User: I'm looking at a 65-residue minibinder against a thioredoxin-like fold domain-containing protein from the alga Polarella glacialis.
Target sequence: MAHWAVEIFGAELKTPAGLQPTHEVLAAKRAVLVYFCDRWCPPLSGLMESYEGHEEADVEIVFVSSDEYQSAADYDEQCSSMPWAALLGDGAAAAGLMSRFACTGVPFLAVLDGSDGRLVCRNGRKNVERRERDLRSCLIAWGL
Starting binder sequence: SRRRRIRRLLRAEIRNGRRLFKLYLRVNPGASAAQVRAVAKNAWERIARLARRNGFDEDDLWFLA

Structure prediction before any mutation:
């Protein structure tokens, strides 16, 4: 079956286990968090801490790079520092997603309903890194 | 207030740091990932020291980014 995320992220995502089908990576998630950042963005410690509970919460993160002038090797290394999924491909796809979610600056965390990809919150960093800091509590705050 | 003014200063320093970082990348297209990380790290350390001198901790600073 086609998953709504294939239209948004493409057929495959880059993951710590290698390239995986998007519909498998994002299957049965309550929320999909689209994380936009570049190599200037500060350390991800708060997001990393909250992500430790992602399996129990049925939440996944998709990293989207807003970087310019980034080599494939540099991108691979950046992604390897993250435990979540990442957009496969170049800056054209990333720019399209930034436009789609009205992302005008990074870091930026868009919260999508996992069932249909509806944008629920454009300021997910506040929940994940400051307010709730726990994914299950974040889901409650997002009404998911 | 003084805290609001410092917050604005820190945001301006972060924006300027990002602008200079983008310039570095444009001028140095062959820079290694390690070189790029070092440039970003050094710039952030400078901004972090400024924040600490003005009563902001690192969590406050990172969230302003």
């Amino acid at each position: 079956m086609a998953h709504w995320a294939v239209e948004i992220f493409g057929a495959e995502l880059k993951t710590p286990a290698g390239l995986q089908p998007t519909h498998e990576v994002l299957a049965a998630k309550r929320a999909v968090l689209v994380y936009f950042c570049d190599r200037w963005c500060p350390p991800l410690s708060g997001l990393m801490e909250s992500y430790e509970g992602h399996e129990e919460a049925d939440v996944e993160i998709v990293f989207v790079s807003s970087d310019e002038y980034q080599s494939a090797a540099d991108y691979d290394e950046q992604c390897s520092s993250m435990p979540w999924a990442a957009l496969l491909g170049d800056g054209a796809a990333a720019a399209g997603l930034m436009s789609r979610f009205a992302c005008t600056g990074v870091p930026f965390l868009a919260v999508l309903d996992g069932s249909d990809g509806r944008l629920v919150c454009r300021n997910g960093r506040k929940n994940v890194e400051r307010r709730e800091r726990d994914l299950r509590s974040c889901l409650i705050a997002w009404g998911l | 207030s003084r805290r609001r003014r410092i917050r604005r200063l820190l945001r301006a320093e972060i924006r300027n740091g990002r602008r200079l970082f983008k310039l570095y990348l444009r001028v140095n297209p062959g820079a290694s990932a390690a070189q790029v990380r070092a440039v970003a790290k050094n710039a952030w350390e400078r901004i972090a020291r400024l924040a600490r001198r003005n009563g902001f901790d690192e969590d406050d600073l990172w969230f302003l980014a």
Where on the target does the binder sit?

Model: It covers a loop running through target D38, R39, W40, C41, P42 and P43, with V106 and P107 close by. On one side lies a helix carrying D74, E77 and Q78, largely acidic; on another, a basic helix carrying R125, K126 and R130. The binder is three helices. Helix 1 brings R18, F21, L25 and R26, helix 2 brings residues 33 to 47, and helix 3 brings D60, W62 and F63. All structures and binding effects here are model predictions, not measurements, so experiments could disagree. The starting design is the first reference.

User: Start with helix 3. F63 packs on target R125, K126 and R130. What does F63S do?

Model: F63S is predicted to be neutral, so the reference stays as it is. S63 still packs on R130 but loses R125 and K126. Nearby, W62 lets go of P43 and A65 of P42, while A40 picks up a contact with W40. The large aromatic ring probably adds little here, since a small polar residue does about as well.

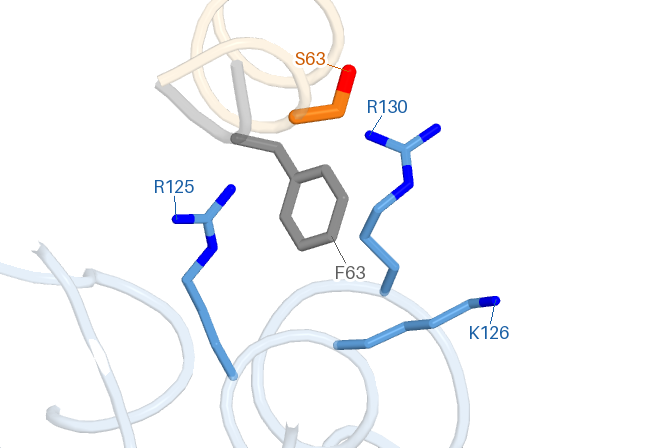
Close-up of F63S, with the old side chain in gray, the new one in orange and target residues R125, K126 and R130 in blue. Each close-up shows one of several predicted models, with close polar atoms joined by dashes; the text counts only contacts that most of the models share.

User: What about an acid at the same position, F63D, together with G17V on helix 1, where G17 only grazes W40?

Model: The pair is predicted to strongly destabilize the complex, and neither mutation is kept. The model no longer places the binder confidently, so there are no new contacts to read. On charge alone, D63 ought to suit the basic R125, K126 and R130, so the contacts don't explain the result. Nor can the loss be pinned on either mutation.

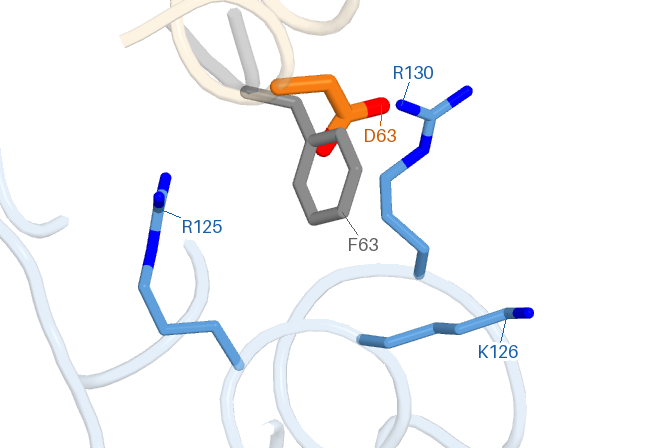
Close-up of F63D laid onto the earlier design's pose, with target residues R125, K126 and R130.

User: Now helix 2. I47 packs on target W40. How does I47V fare?

Model: I47V is disfavored by the calculation, and I47 stays. V47 still packs on W40, and I14 and A40 now reach that tryptophan too. However, the W44 side chain loses its H-bond to the W40 backbone, and W62 and A65 lose their proline contacts. Valine is one carbon smaller, so it may simply fill the space beside W40 less well.

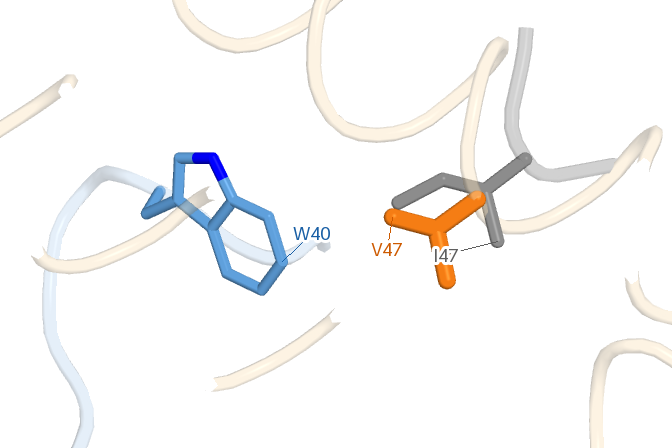
Close-up of I47V, with target residue W40.

User: Next, F21L with F63P. F21 packs on R39 and W40 from helix 1.

Model: Together they are predicted to destabilize the complex, so the reference is unchanged. L21 keeps W40 but loses R39, P63 has only a slight contact with R125, and the whole binder shifts. R18 also loses its H-bond to the V106 backbone. Proline fits poorly within helices, which may contribute, but the two mutations aren't separated.

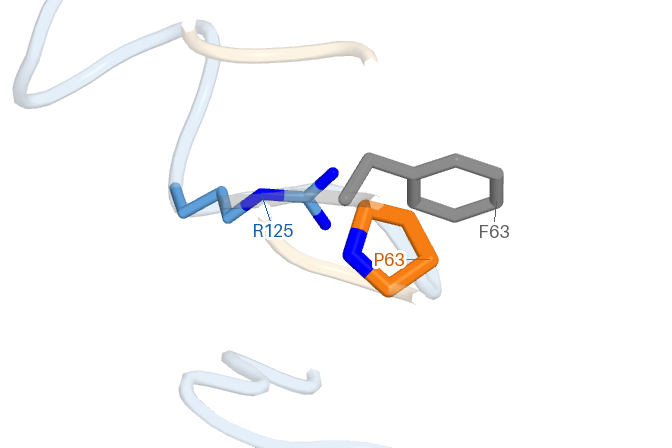
Close-up of F63P, with the old binder laid onto the new pose and target residue R125.

User: And two acids on helix 1, F21D and R26D? R26 packs on target Y69.

Model: The calculation strongly disfavors this variant, and it is dropped. The predicted interface is no longer reliable, so neither aspartate has a contact worth describing. The pair swaps an aromatic and a positive charge for two negative ones near a stretch of target that includes D67 and E68, so charge repulsion is a plausible cause. How the blame divides is unknown.

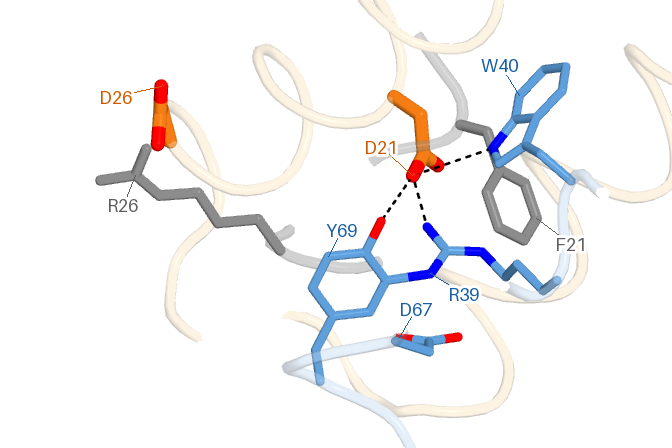
Close-up of F21D and R26D, with target residues R39, W40, D67 and Y69.

User: Try L25F with R26E. L25 packs on R39 and Y69, just beside R26.

Model: This double variant is predicted to destabilize the complex, and the reference keeps L25 and R26. Neither new side chain is placed with confidence. Glutamate again puts a negative charge near D67 and E68, which may be unfavorable, but the larger F25 could matter just as much.

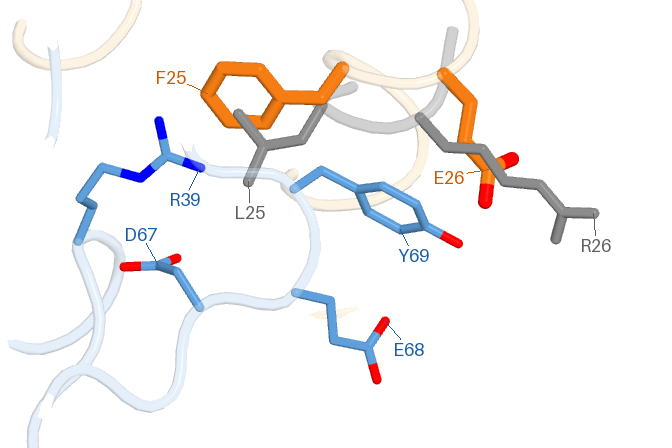
Close-up of L25F and R26E, with target residues R39, D67, E68 and Y69.

User: What about I14T, R18A and D60Y together? I14 grazes W40, R18 forms a salt bridge with D38, and D60 forms one with R130.

Model: The triple variant is disfavored by the calculation and isn't carried forward. The starting R18 also packs on W40 and H-bonds to the V106 backbone. None of the three replacements has a dependable position. Neither alanine nor tyrosine can form a salt bridge like the ones it replaces, a likely cost, though the three effects can't be told apart.

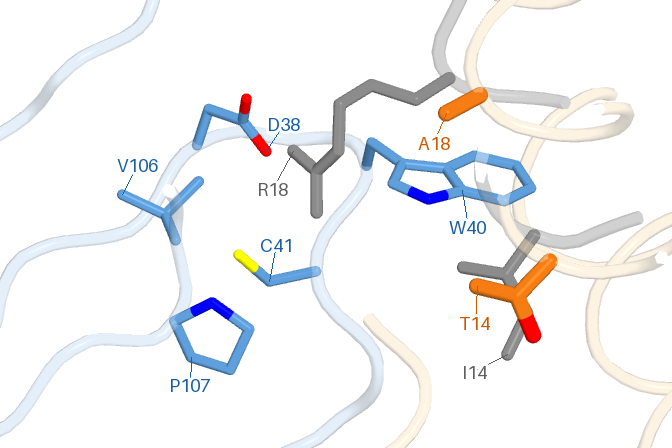
Close-up of R18A and I14T, with target residues D38, W40, C41, V106 and P107.

User: A43 packs on W40 from helix 2. Does A43L change anything?

Model: Barely: A43L is predicted to leave stability about where it was, and the reference keeps A43. L43 packs on W40 as alanine did. R18 gains an H-bond to the W40 backbone while W44 loses its own, so the gain and loss may roughly cancel.

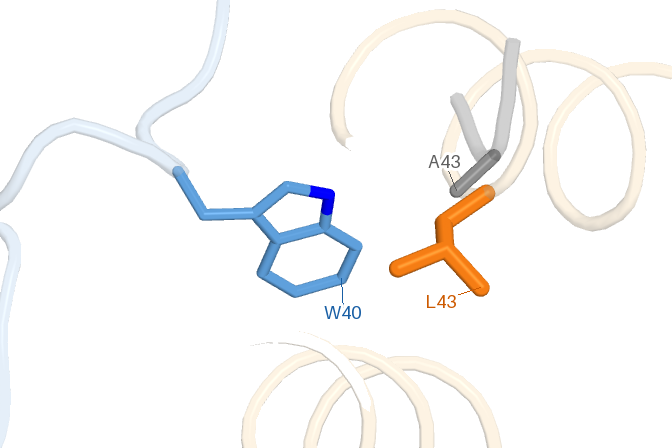
Close-up of A43L, with target residue W40.

User: Then W44 itself, which packs on W40 and P42 and H-bonds to the W40 backbone. What of W44Y?

Model: W44Y is predicted to destabilize the complex, so W44 stays. Y44 keeps P42 but loses both its packing on W40 and the H-bond there. I14 and A40 move onto W40, yet W62 loses P43 and its backbone H-bond to R125. Tyrosine's smaller aromatic surface probably can't cover both target residues.

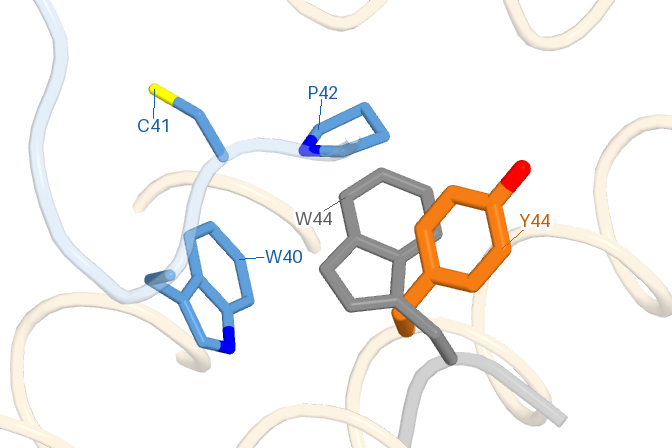
Close-up of W44Y, with target residues W40, C41 and P42.

User: Now R18I, R37Q and F63Y at once. R37, on helix 2, forms a salt bridge with target E77.

Model: The combination is disfavored by the calculation and is set aside. I18 still packs on W40 but has lost D38, Q37 has no lasting contact with the target, and Y63 keeps K126 and R130. Two salt bridges disappear, which is a reasonable explanation, though this variant can't say which mutation matters most.

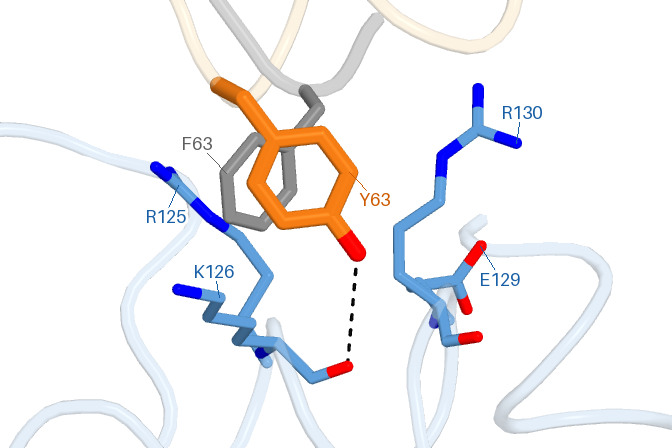
Close-up of F63Y, with the old binder laid onto the new pose and target residues R125, K126, E129 and R130.

User: And R18I alone?

Model: Alone, R18I is predicted to strongly destabilize the complex, and R18 is retained. The model gives no trustworthy placement for I18. A greasy side chain can't pair with the charge of D38, a likely reason for the loss. Why this single mutation fares even worse than the triple isn't clear from the contacts.

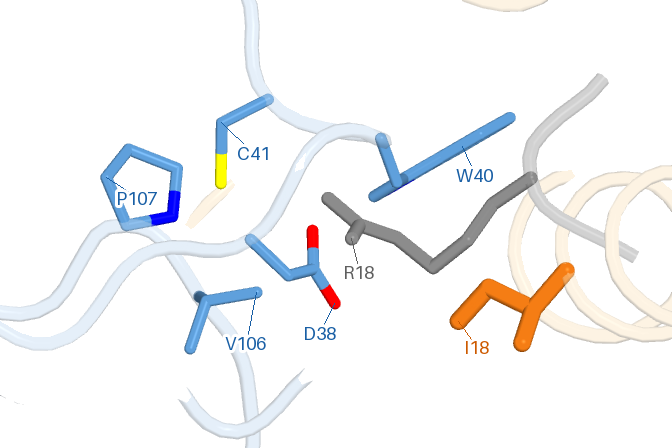
Close-up of R18I, with target residues D38, W40, C41, V106 and P107.

User: A33, near the start of helix 2, only grazes D74 and E77. What does A33Y do?

Model: A33Y is predicted to stabilize the complex, and it becomes part of the reference. Y33 packs on R39, D74, E77 and Q78. R37 trades its salt bridge with E77 for an H-bond to the R39 backbone, and D57 gains a salt bridge with R130. The likely benefit is size: a large aromatic ring covers a surface that alanine left mostly open.

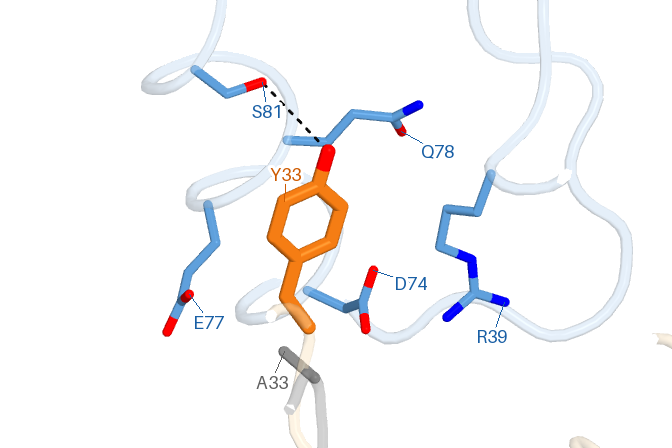
Close-up of A33Y, with target residues R39, D74, E77, Q78 and S81.

User: On top of that, R18Q with W62Y? W62 packs on P42 and P43, and its backbone H-bonds to R125.

Model: The pair is favored by the calculation, and both mutations join the reference. Q18 gives up the salt bridge with D38 but still packs on W40. Y62 keeps P42 and the backbone H-bond while losing P43. Fewer contacts yet a better prediction means the contacts don't explain the gain, and neither mutation can claim it alone.

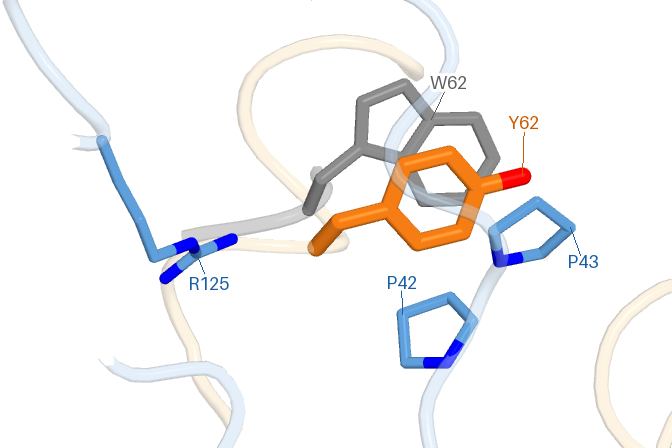
Close-up of W62Y, with target residues P42, P43 and R125.

User: Back to position 33: how does Y33T compare?

Model: Y33T is predicted to destabilize the complex, so Y33 remains. T33 hardly meets D74 and E77, and R37 loses R39, both its packing and its backbone H-bond. Q18 gains an H-bond to D38, which evidently doesn't compensate. Threonine is probably too small to cover this surface.

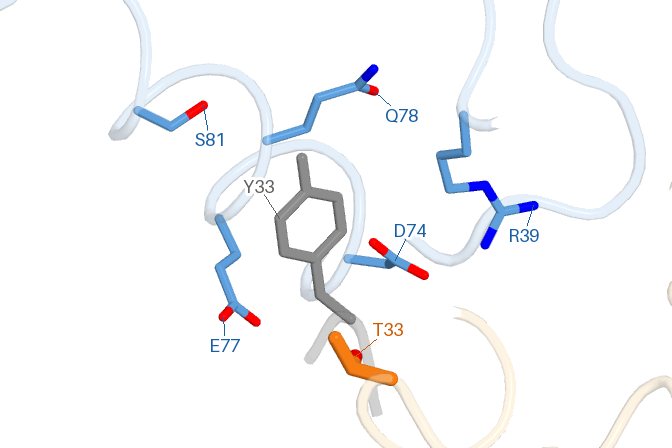
Close-up of Y33T, with target residues R39, D74, E77, Q78 and S81.

User: What about Q18L with W44I, both facing W40?

Model: Together they are predicted to strongly destabilize the complex, and the reference keeps Q18 and W44. No reliable interface remains to inspect. Isoleucine has neither tryptophan's aromatic surface nor its ability to H-bond, a probable part of the loss, but Q18L changes at the same time.

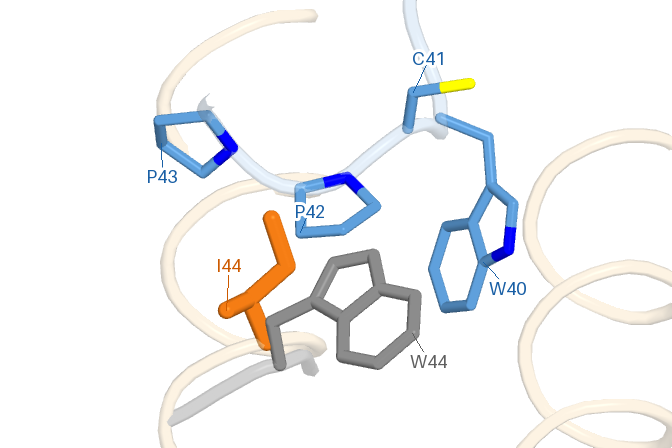
Close-up of W44I laid onto the earlier design's pose, with target residues W40, C41, P42 and P43.

User: Next, three mutations on helix 2: V36I, R37M and A40R. V36 and R37 pack on R39, and A40 packs on W40.

Model: The trio is predicted to stabilize the complex, and all three are carried forward. R40 still packs on W40 and H-bonds to the backbone of R39 and C41, taking over the bonds R37 made. M37 keeps packing on R39, while I36 only grazes it. Y33 holds E77 and Q78 but loses R39 and D74. Arginine's long polar side chain may be what helps, though the three aren't tested apart.

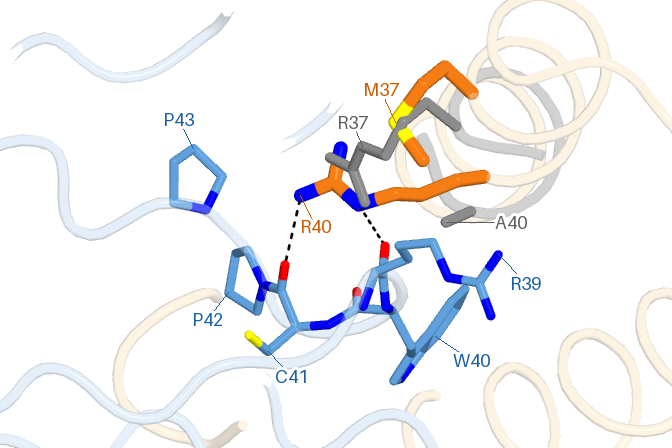
Close-up of A40R and R37M, with target residues R39, W40, C41, P42 and P43.

User: And Y33E with Y62W?

Model: This pair is strongly disfavored by the calculation, and the reference keeps both tyrosines. E33 forms a salt bridge with R39 but sits close to D74, another negative charge. W62 makes the same contacts as Y62, though L25 loses R39. Repulsion from the acidic helix is a plausible cause, but Y62W can't be ruled out.

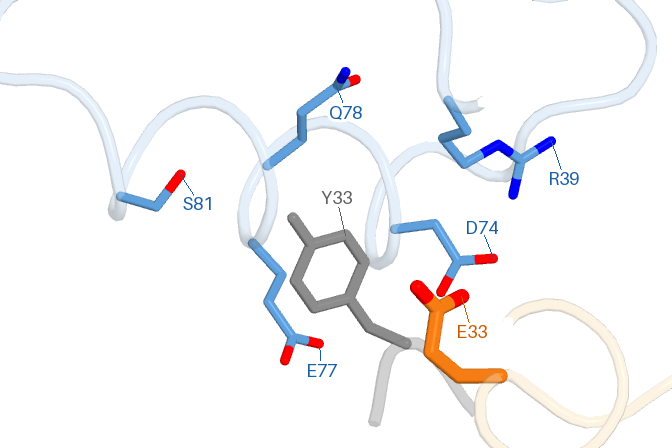
Close-up of Y33E, with target residues R39, D74, E77, Q78 and S81.

User: Which design comes out on top?

Model: The best is the reference carrying R18Q, A33Y, V36I, R37M, A40R and W62Y, predicted to bind far better than the starting design.
Final binder sequence: SRRRRIRRLLRAEIRNGQRLFKLYLRVNPGASYAQIMAVRKNAWERIARLARRNGFDEDDLYFLA

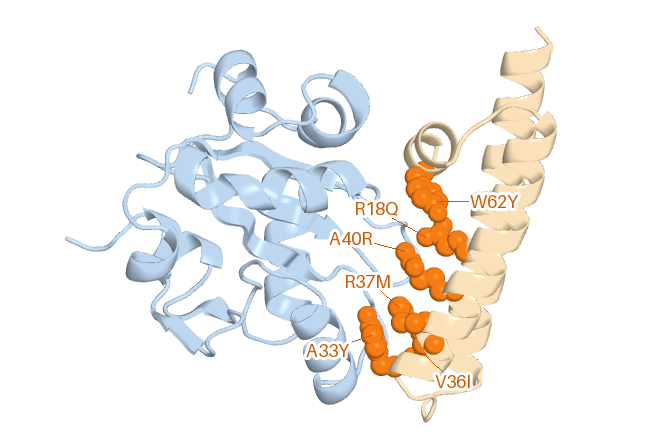
The whole final complex, with the target in pale blue, the binder in pale orange and the side chains that differ from the start as orange spheres.

User: So what does this target want from a binder?

Model: The predictions favor a binder built around target W40. Position 44 wants tryptophan, since tyrosine alone is worse, and position 47 prefers isoleucine to valine. Position 43 accepts alanine or leucine equally. Position 33 wants a large aromatic: tyrosine helps and threonine gives the gain back, while glutamate looks risky beside D74 and E77, though it was tested only with Y62W.

Near D38, position 18 should avoid isoleucine. Arginine and glutamine both appear in good references, but glutamine arrived with W62Y, so its own effect is unknown. Arginine at 40 offers H-bonds to the loop backbone, with its credit shared with V36I and R37M. Position 62 can hold P42 with either tyrosine or tryptophan, and which is better remains open.

On helix 1, F21 and L25 pack on R39, and acids at 21 and 26 are best avoided, although they were only tried in combinations. D60 is worth keeping for its salt bridge with R130, but its loss was never tested alone. Position 63 seems forgiving, since serine matches phenylalanine; aspartate, proline and tyrosine appeared only in losing combinations, so their own effects are unsettled.